Questions about a minibinder for RecA

The target is Protein RecA from a Gemmatimonadota bacterium: MTLSALRLQLERVVAPSRVEADRLATGLAALDAALRGGLPRGQVTELAGPMGAGATTLLHHLVARAREAGWWVACVDATRTLAPRDWAPLAAGEGFTVVRPRAAARGAWCADVLLRSGAWPLVVLDGAPPLPRPVAVRLATLAREKDVAFVVVSHDPAAAPLGAAIRLGVTRRARRWRGGPARRPPIEVTVEKGGERVRLELDDIVPLPPRLAVHDEAPDRRGAGWQDGSATRPATRGPS

The starting binder is: MISLRILLIYFLLFKEGPLTVTFSGPNGERFYADGVPRPESVEMEIFQITPDGEFFIAYFRLKDREEFERLFRRI

A model of the two together, with the target as the first chain:
């Protein structure tokens, strides 16, 4: 069976999620009102903002809400900036998957596989380069066909808009100093498309720590694990 | 712990090159899969992440269509 034929077989075998809600409620009352109840399954939502503007913090909040609602969630971390420690509470049960391609450009292909599977009612693509329009159209079509809420996070302020059904602009705006120690500026979300056009401050979201280049937490080499008496380890190491 | 369907999805991800997948188990276990594409096969190692370190759980190798179909039927 070719990999293309295997993909088709998986699409037939993996049933769509049994999540009954048509929308993911964000739990942020002003945002839910502006979006008529939240982020829709079957459509693409773009979170657009430069690194450090809070798009990842908003994303973390949205994923937390989905996990609390029992949704399976798959995230493509194309820039390798999602720290596993910050996301560990979201793995409190089965169905939380993070995919980290070696090259950010491969993120769209990872999303394609995840969307076609139909196994995750929420799929996130974070940090991919700007998608060519045919790719963006294909991913949107897959999200519609599989009834998946597809969230794309874009950190390049110069990139053209994705053309998603919903677009949320994410910034941090300096506040006027009002006395006392300065707080990190609040995350400001603008509903630019797909709902009531409003601007919202999200003071109640706990900021994620600033992110450094984070290594995947995989072990160094197979050799160490193989020496621990795994029943499946190769008995011989003949020429390969 | 991981269904054959999900395992095969992870193998599809590794087809185009190495990447890392982390995923959760039913009791909040945390795992990662590290995949290596070969000319005729895809290899995958699964490790469990614990506070005490990371531990090897399983090794899988998918060579061709027949091997994929055998793995699929074992569920």
């Amino acid at each position: 069976m070719t990999l293309s034929a295997l993909r088709l077989q998986l699409e037939r075998v993996v049933a769509p999620s049994r999540v009954e809600a048509d929308r993911l409620a964000t739990g942020l009352a002003a945002l839910d009102a502006a979006l008529r109840g939240g982020l829709p399954r079957g459509q693409v939502t773009e979170l657009a903002g430069p690194m450090g503007a809070g798009a990842t913090t908003l994303l973390h909040h949205l994923v937390a809400r989905a996990r609390e609602a029992g949704w399976w969630v798959a995230c493509v971390d194309a820039t390798r900036t999602l720290a596993p420690r910050d996301w560990a509470p979201l793995a409190a049960g089965e169905g939380f998957t993070v995919v980290r391609p070696r090259a950010a450009a491969r993120g769209a292909w990872c999303a394609d596989v995840l969307l076609r599977s139909g196994a995750w009612p929420l799929v996130v693509l974070d940090g991919a380069p700007p998608l060519p329009r045919p790719v963006a159209v294909r991913l949107a079509t897959l999200a519609r066909e599989k009834d998946v809420a597809f969230v794309v996070v874009s950190h390049d302020p110069a990139a053209a808009p994705l053309g998603a059904a919903i677009r949320l602009g994410v910034t941090r705006r300096a506040r006027r100093w009002r006395g006392g120690p300065a707080r990190r500026p609040p995350i400001e979300v603008t509903v630019e498309k797909g709902g009531e056009r409003v601007r919202l401050e999200l003071d109640d979201i706990v900021p994620l720590p600033p992110r450094l280049a984070v290594h995947d937490e995989a072990p160094d080499r197979r050799g160490a694990g193989w020496q621990d008496g795994s029943a499946t380890r190769p008995a011989t190491r003949g020429p390969s | 712990m991981i269904s054959l369907r999900i395992l095969l999805i992870y193998f599809l991800l590794f087809k185009e090159g190495p990447l890392t997948v982390t995923f959760s188990g039913p009791n909040g276990e945390r795992f990662y899969a590290d995949g290596v594409p070969r000319p005729e096969s895809v290899e995958m190692e699964i490790f469990q992440i614990t506070p005490d370190g990371e531990f090897f759980i399983a090794y899988f190798r998918l060579k061709d269509r027949e091997e994929f179909e055998r793995l699929f039927r074992r569920i």

Every structure and outcome here is a computed prediction, and none is a laboratory measurement.

What does Thr22Tyr + Pro26Ser + Phe60Tyr do to the starting binder? Thr22 pairs its backbone with the target's Val98, Pro26 grazes the target's Gly93 and Glu94, and Phe60 has no lasting contact. The trial ranks higher and becomes the reference, the design that later swaps build on. Tyr22 keeps the pairing and lays its ring against the target's Pro84, Trp87 and Arg100. That added surface is a plausible reason, though the swaps are not separated.

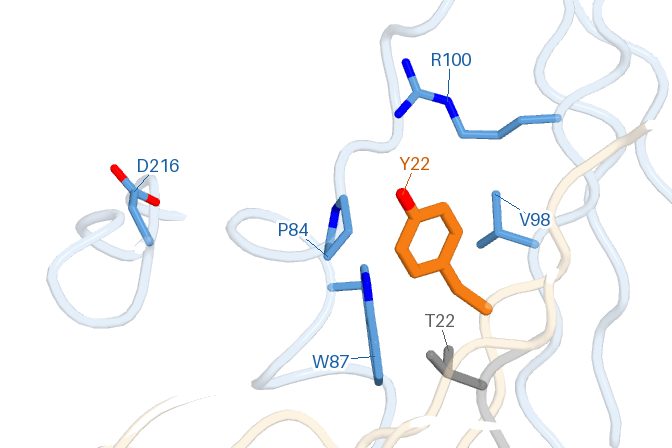
Thr22Tyr with the old side chain in gray, the new in orange, and target residues including Pro84, Trp87 and Arg100 in blue. Only one of the repeated predictions is pictured each time, with dashes for its possible hydrogen bonds; only those that persist from model to model count as bonds in the text.

How does Tyr10Phe + Phe47Tyr fare? Tyr10 hydrogen-bonds to the target's Thr97, while Phe47 makes no regular contact. The pair comes out ahead in the prediction and is kept. Phe10, lacking the hydroxyl, only brushes Thr97, and Tyr47 finds no partner. The binder shifts, but the contacts do not clearly explain the gain.

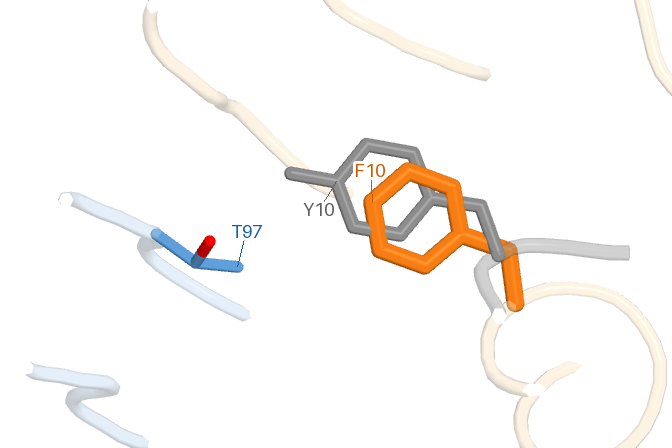
Tyr10Phe beside the target's Thr97.

What about Leu19Val + Arg30Phe? Leu19 rests on the target's Val99, and Arg30 on its Ala88. The swaps are predicted to be advantageous, and both enter the reference. Val19 meets the target's Pro101 and Cys110, and Phe30 covers its Pro84 and Ala91. These largely nonpolar patches probably suit greasy side chains, though either swap could be responsible.

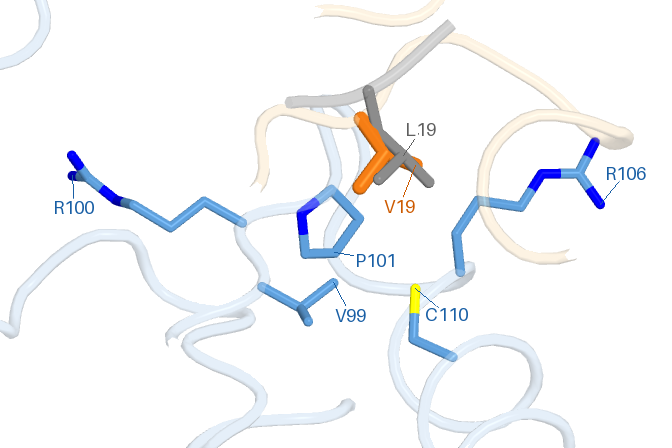
Leu19Val near the target's Val99, Pro101 and Cys110.

Where does Arg5Lys + Tyr22Leu + Phe68Met lead? Arg5 touches the target's Val13 and Ala119, Tyr22 its Pro84, Val98 and Arg100, and Phe68 its Leu6. The trial ranks far lower and is dropped. The binder docks differently: Lys5 forms a salt bridge with the target's Glu94, but Leu22 and Met68 lose contact. Removing the rings may cost more than the bridge returns.

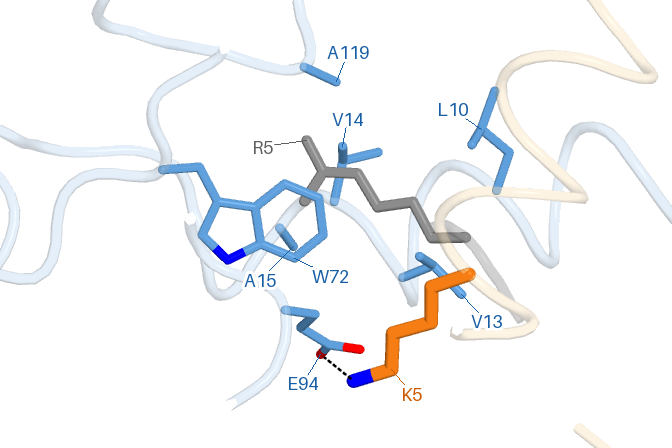
Arg5Lys near the target's Val13, Trp72 and Glu94.

What follows from Val19Ile + Phe72Asn? Val19 sits against the target's Pro101 and Cys110, and Phe72 against its Arg116. The pair is predicted to be very damaging, so the reference stands. In a new pose, Ile19 has no stable contact and Asn72 just reaches the target's Trp109. A small polar residue may replace the ring poorly, but the blame cannot be divided.

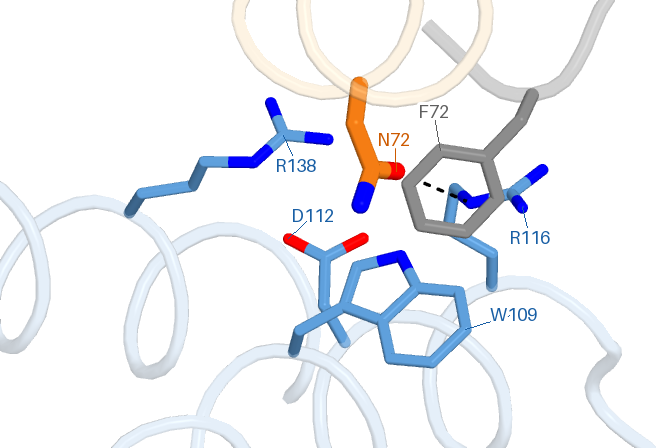
Phe72Asn near the target's Trp109 and Arg116, with the old binder overlaid on the new pose.

What if Val19Leu + Tyr22Thr + Tyr47Phe restores the starting residues at these positions? Val19 and Tyr22 hold the target's stretch from Val98 to Pro101, while Tyr47 is free. The trial comes out far behind and is discarded. The binder reorients, with Phe47 pairing with the target's Val98 and positions 19 and 22 disengaged. Their value evidently depends on the surrounding sequence, since the same residues made contact at the start.

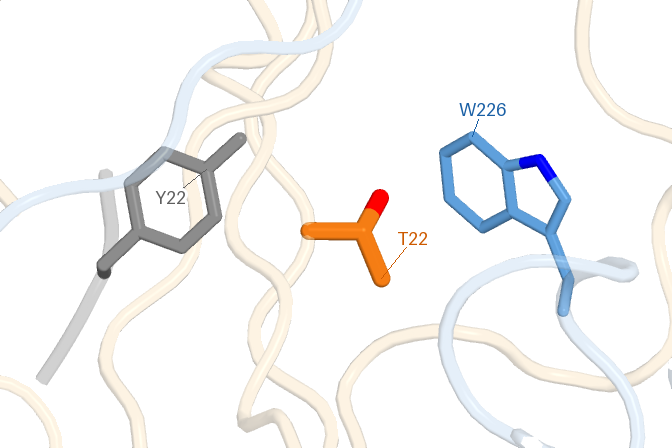
Tyr22Thr and the target's Trp226, with the old binder overlaid.

What does Val36Ala do alone? Val36, on the binder's second strand, leans on the target's Trp226. The swap is expected to hurt badly and is not kept. Ala36 loses the contact and the pose changes. Valine's branched side chain may matter for that packing or for supporting the binder's own sheet.

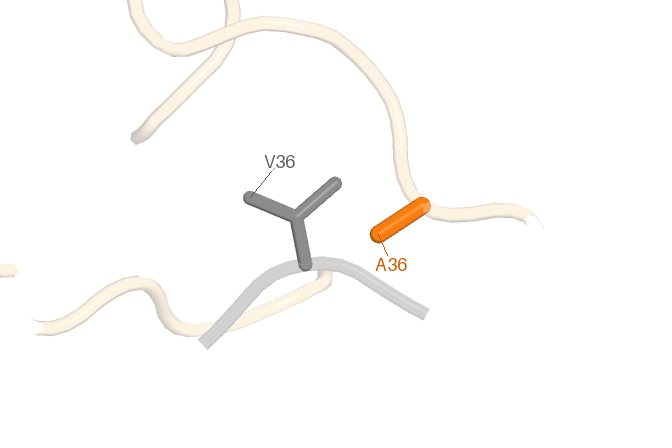
Val36Ala, with no target residue close enough to be drawn.

How about Tyr32Val + Arg38Lys? Tyr32 skims the target's Pro219, and Arg38 its Gly225. The pair is predicted to be tolerated, ranking about level, and the reference is unchanged. Val32 grazes the target's Arg237 and Lys38 has no partner. Such faint contacts probably leave little to lose.

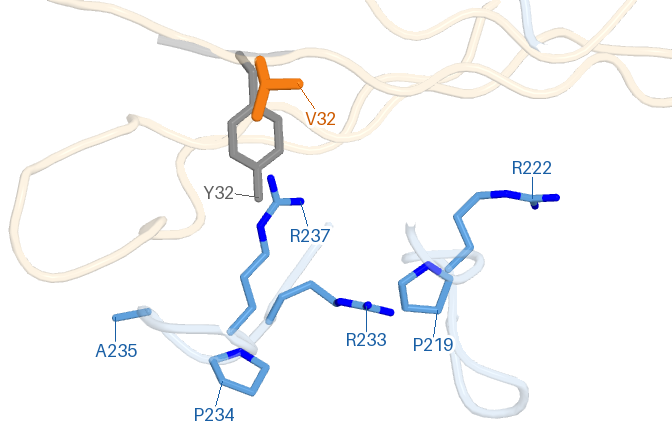
Tyr32Val near the target's Pro219 and Arg237.

What comes of Leu12Glu? Leu12, on the binder's first helix, lies against the target's Val113. This design ranks higher and becomes the reference. Glu12 still touches Val113 and adds a salt bridge to the target's Arg116 as the binder shifts. Glutamate likely suits this spot because its carbon stem can pack while its acidic tip meets the positive charge.

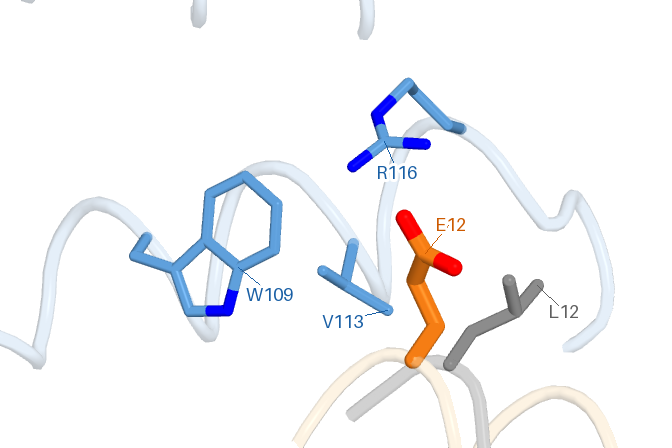
Leu12Glu near the target's Val113 and Arg116.

How does Arg5Leu + Pro18Glu compare? Arg5 now hydrogen-bonds to the backbone of the target's Ser117 and touches its Ala119, while Pro18 pairs with its Arg102. The trial ranks lower and is set aside. Leu5 moves to the target's Leu10 and Val13, and Glu18 gains a salt bridge to Arg102. Losing the arginine's hydrogen bond or the proline's rigidity may outweigh that gain.

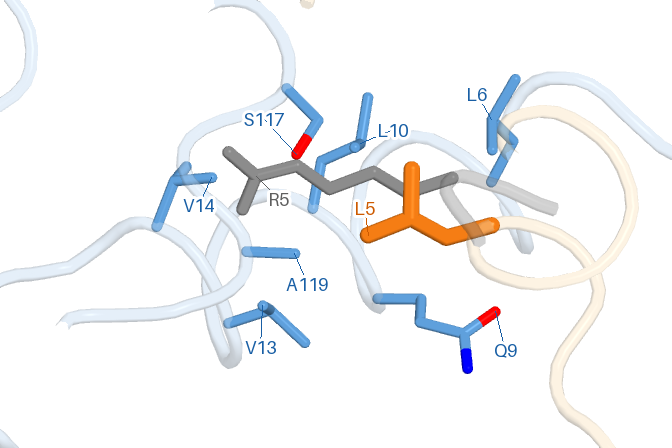
Arg5Leu near the target's Leu10, Val13 and Ser117.

What happens with Ile6Glu + Gly17Ile? Ile6 rests on the target's Trp120, and Gly17, in a loop, has no regular partner. The pair is expected to hurt and is dropped. Glu6 lies against the target's Trp72 and Trp120 and hydrogen-bonds to its Thr97. Ile17 reaches the target's Arg106 and Trp109, but the binder's Glu16 lets go of Arg106. A charge among tryptophans or a stiffer loop could be the cost.

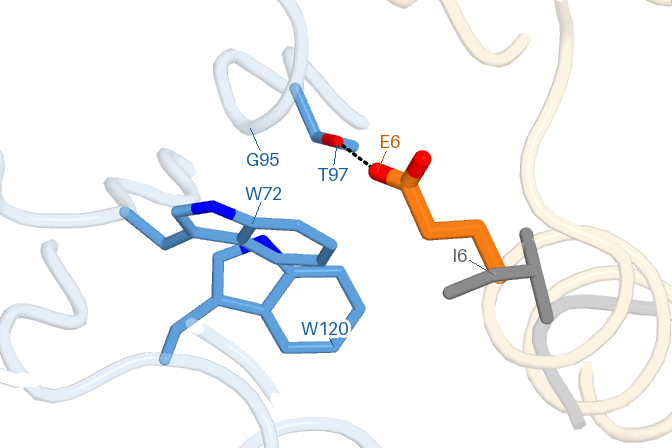
Ile6Glu near the target's Trp72, Thr97 and Trp120.

And Tyr22Thr + Ser24Glu? Tyr22 covers the target's Pro84 and Arg100, while Ser24 hydrogen-bonds to the backbone of its Gly93, Gly95 and Phe96. The result falls far behind the reference and is not kept. Thr22 still pairs with the target's Val98 but lacks the ring's packing, and Glu24 retains only the bond to Gly93. Glutamate is probably too long for serine's niche.

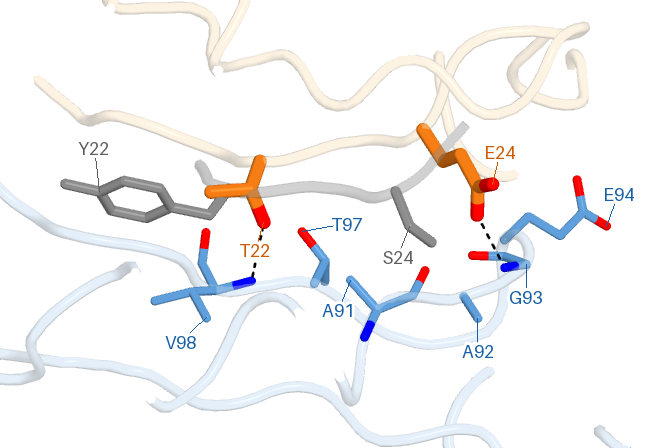
Ser24Glu and Tyr22Thr near the target's Gly93, Thr97 and Val98.

What does Arg5Leu + Gly17Ile give? Arg5 bonds to the target's Ser117, and Gly17 is unengaged. The combination comes out behind and is discarded. Leu5 touches the target's Leu10, and Ile17 again meets its Arg106 and Trp109 while the binder's Glu16 loses Arg106. The repetition suggests that bulk at 17 displaces its neighbor, though Gly17Ile is not tested alone.

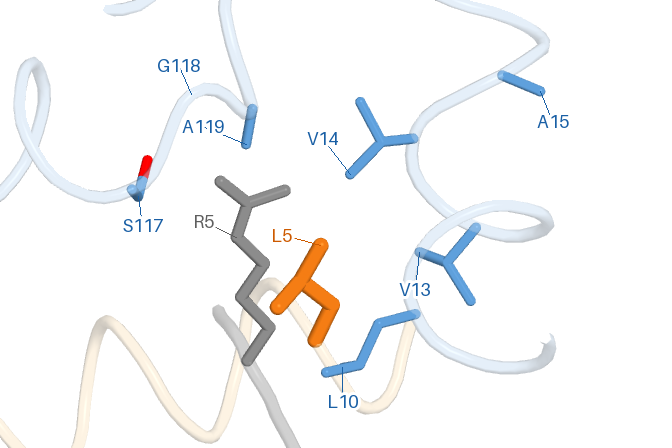
Arg5Leu near the target's Leu10, Ser117 and Ala119.

What of Arg5Leu + Glu43Asp + Lys63Arg? Only Arg5 has steady partners, the target's Ser117 and Ala119. The trial ranks much lower, leaving the reference in place. In a different pose, Leu5 meets the target's Leu6 and Gln9, Asp43 meets its Trp109, and Arg63 stays free. Leucine at 5 recurs in lower-ranked designs, which hints that arginine's bond matters, but other swaps always accompany it.

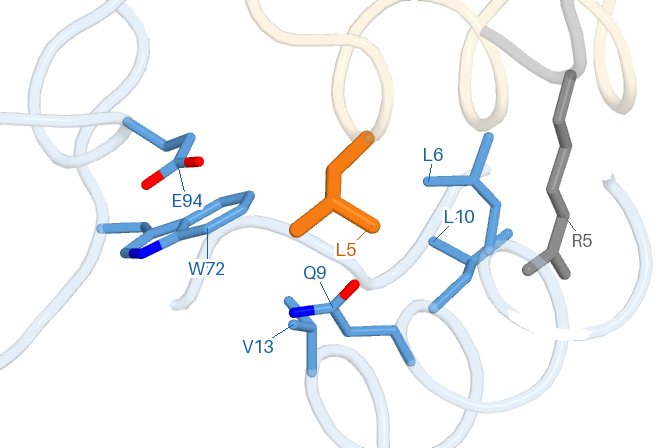
Arg5Leu near the target's Leu6 and Gln9.

What is the effect of Ile9Ala? Ile9 nestles against the target's Ser117 and Trp120. The swap is predicted to be highly damaging and is dropped. Ala9 touches only Trp120, and the binder's Arg5 and Leu13 lose the target's Ser117 and Leu114, respectively. Isoleucine's bulk probably seats the whole helix.

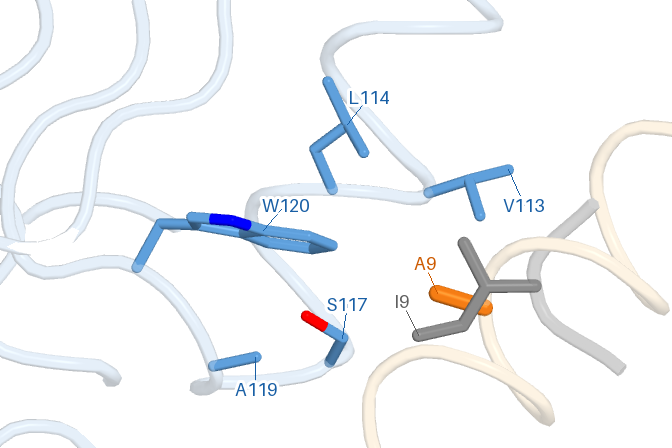
Ile9Ala near the target's Ser117 and Trp120.

How does Asp34Glu turn out? Asp34 forms a salt bridge with the target's Arg221. The design ranks lower and is not kept. Glu34 merely brushes the target's Arg222, and the shifted binder also loses Glu12's bridge to the target's Arg116. The charge is unchanged, so side-chain length is the likely issue.

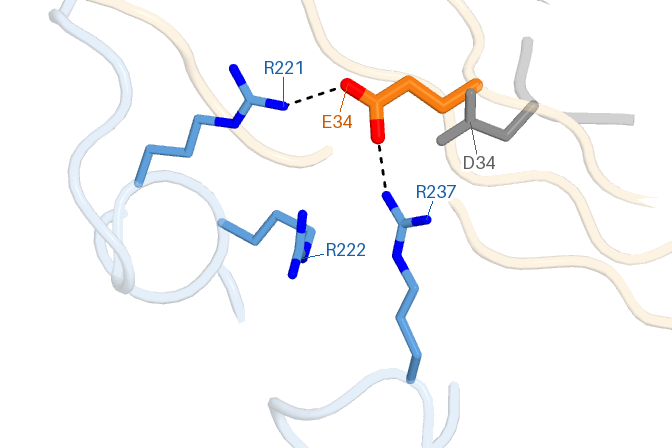
Asp34Glu near the target's Arg221 and Arg222.

Where does Ser26His + Phe56Trp land? Ser26 hydrogen-bonds to the target's Glu94, and Phe56 grazes its Pro234. The pair comes out well behind and is set aside. His26 loses the bond, and Trp56 only skims the target's Arg237. The larger side chains may push the binder out of position without adding useful packing.

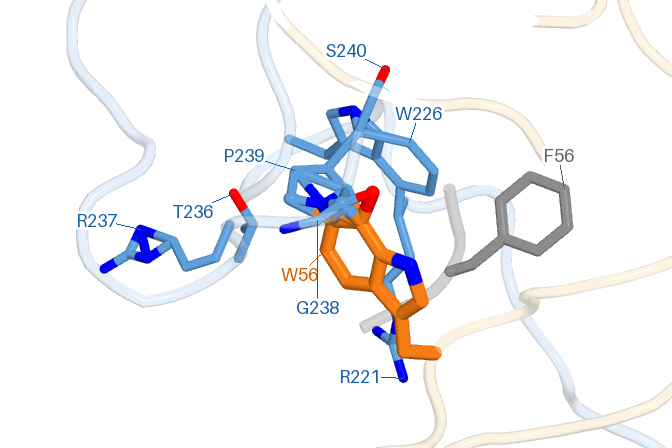
Phe56Trp near the target's Trp226 and Arg237.

What does Ser24Gly + Phe56Ala bring? Ser24 grips the target's backbone from Gly93 to Phe96, and Phe56 lightly touches its Pro234. The swaps are expected to hurt severely and are not carried forward. The binder docks elsewhere, with Gly24 detached and Ala56 grazing the target's Trp226. Losing serine's hydroxyl is a likely cause, though Phe56 may also support the fold.

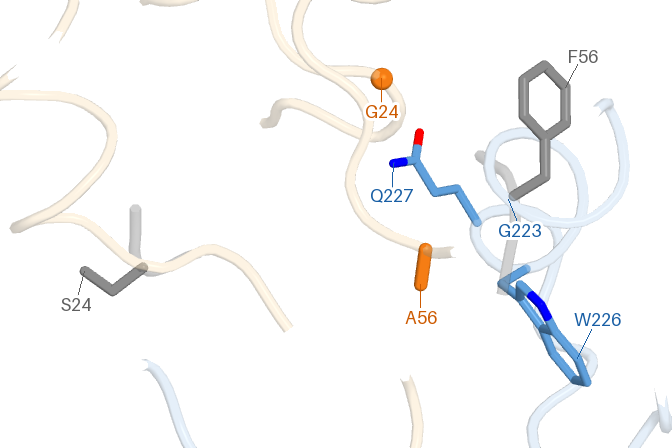
Ser24Gly and Phe56Ala with the target's Gly223, Trp226 and Gln227.

The best design is the reference made by Leu12Glu, and it ranks far higher than the start. It carries Tyr10Phe + Leu12Glu + Leu19Val + Thr22Tyr + Pro26Ser + Arg30Phe + Phe47Tyr + Phe60Tyr.

Its sequence is: MISLRILLIFFELFKEGPVTVYFSGSNGEFFYADGVPRPESVEMEIYQITPDGEFFIAYYRLKDREEFERLFRRI

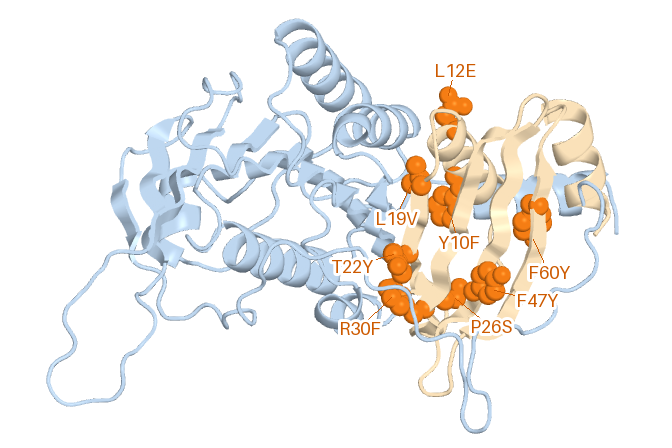
The final complex, with the target in pale blue, the binder in pale orange and the changed side chains as orange spheres.

So what does this target want from a binder? The predictions favor a strand, binder positions 18 to 25, that pairs with the target's backbone between Glu94 and Arg102. They favor valine at 19, a small hydroxyl at 24 and 26, and rings at 22 and 30 over the target's Pro84, although these were tested only in combination.

On the binder's first helix, they favor bulky nonpolar residues at 6, 9 and 13, facing the target's Trp120, Ser117 and Val113, with the clearest evidence at 9. Charges do best with a well-placed partner: Glu12 with the target's Arg116, Asp34 with its Arg221, and probably Arg5 with its Ser117 backbone.

The predictions argue against shrinking Ile9 or Val36 to alanine and against lengthening Asp34. Less certainly, they discourage replacing Ser24, removing the ring at 22 or adding bulk at 17. A new contact can come with a lower rank when established ones are lost.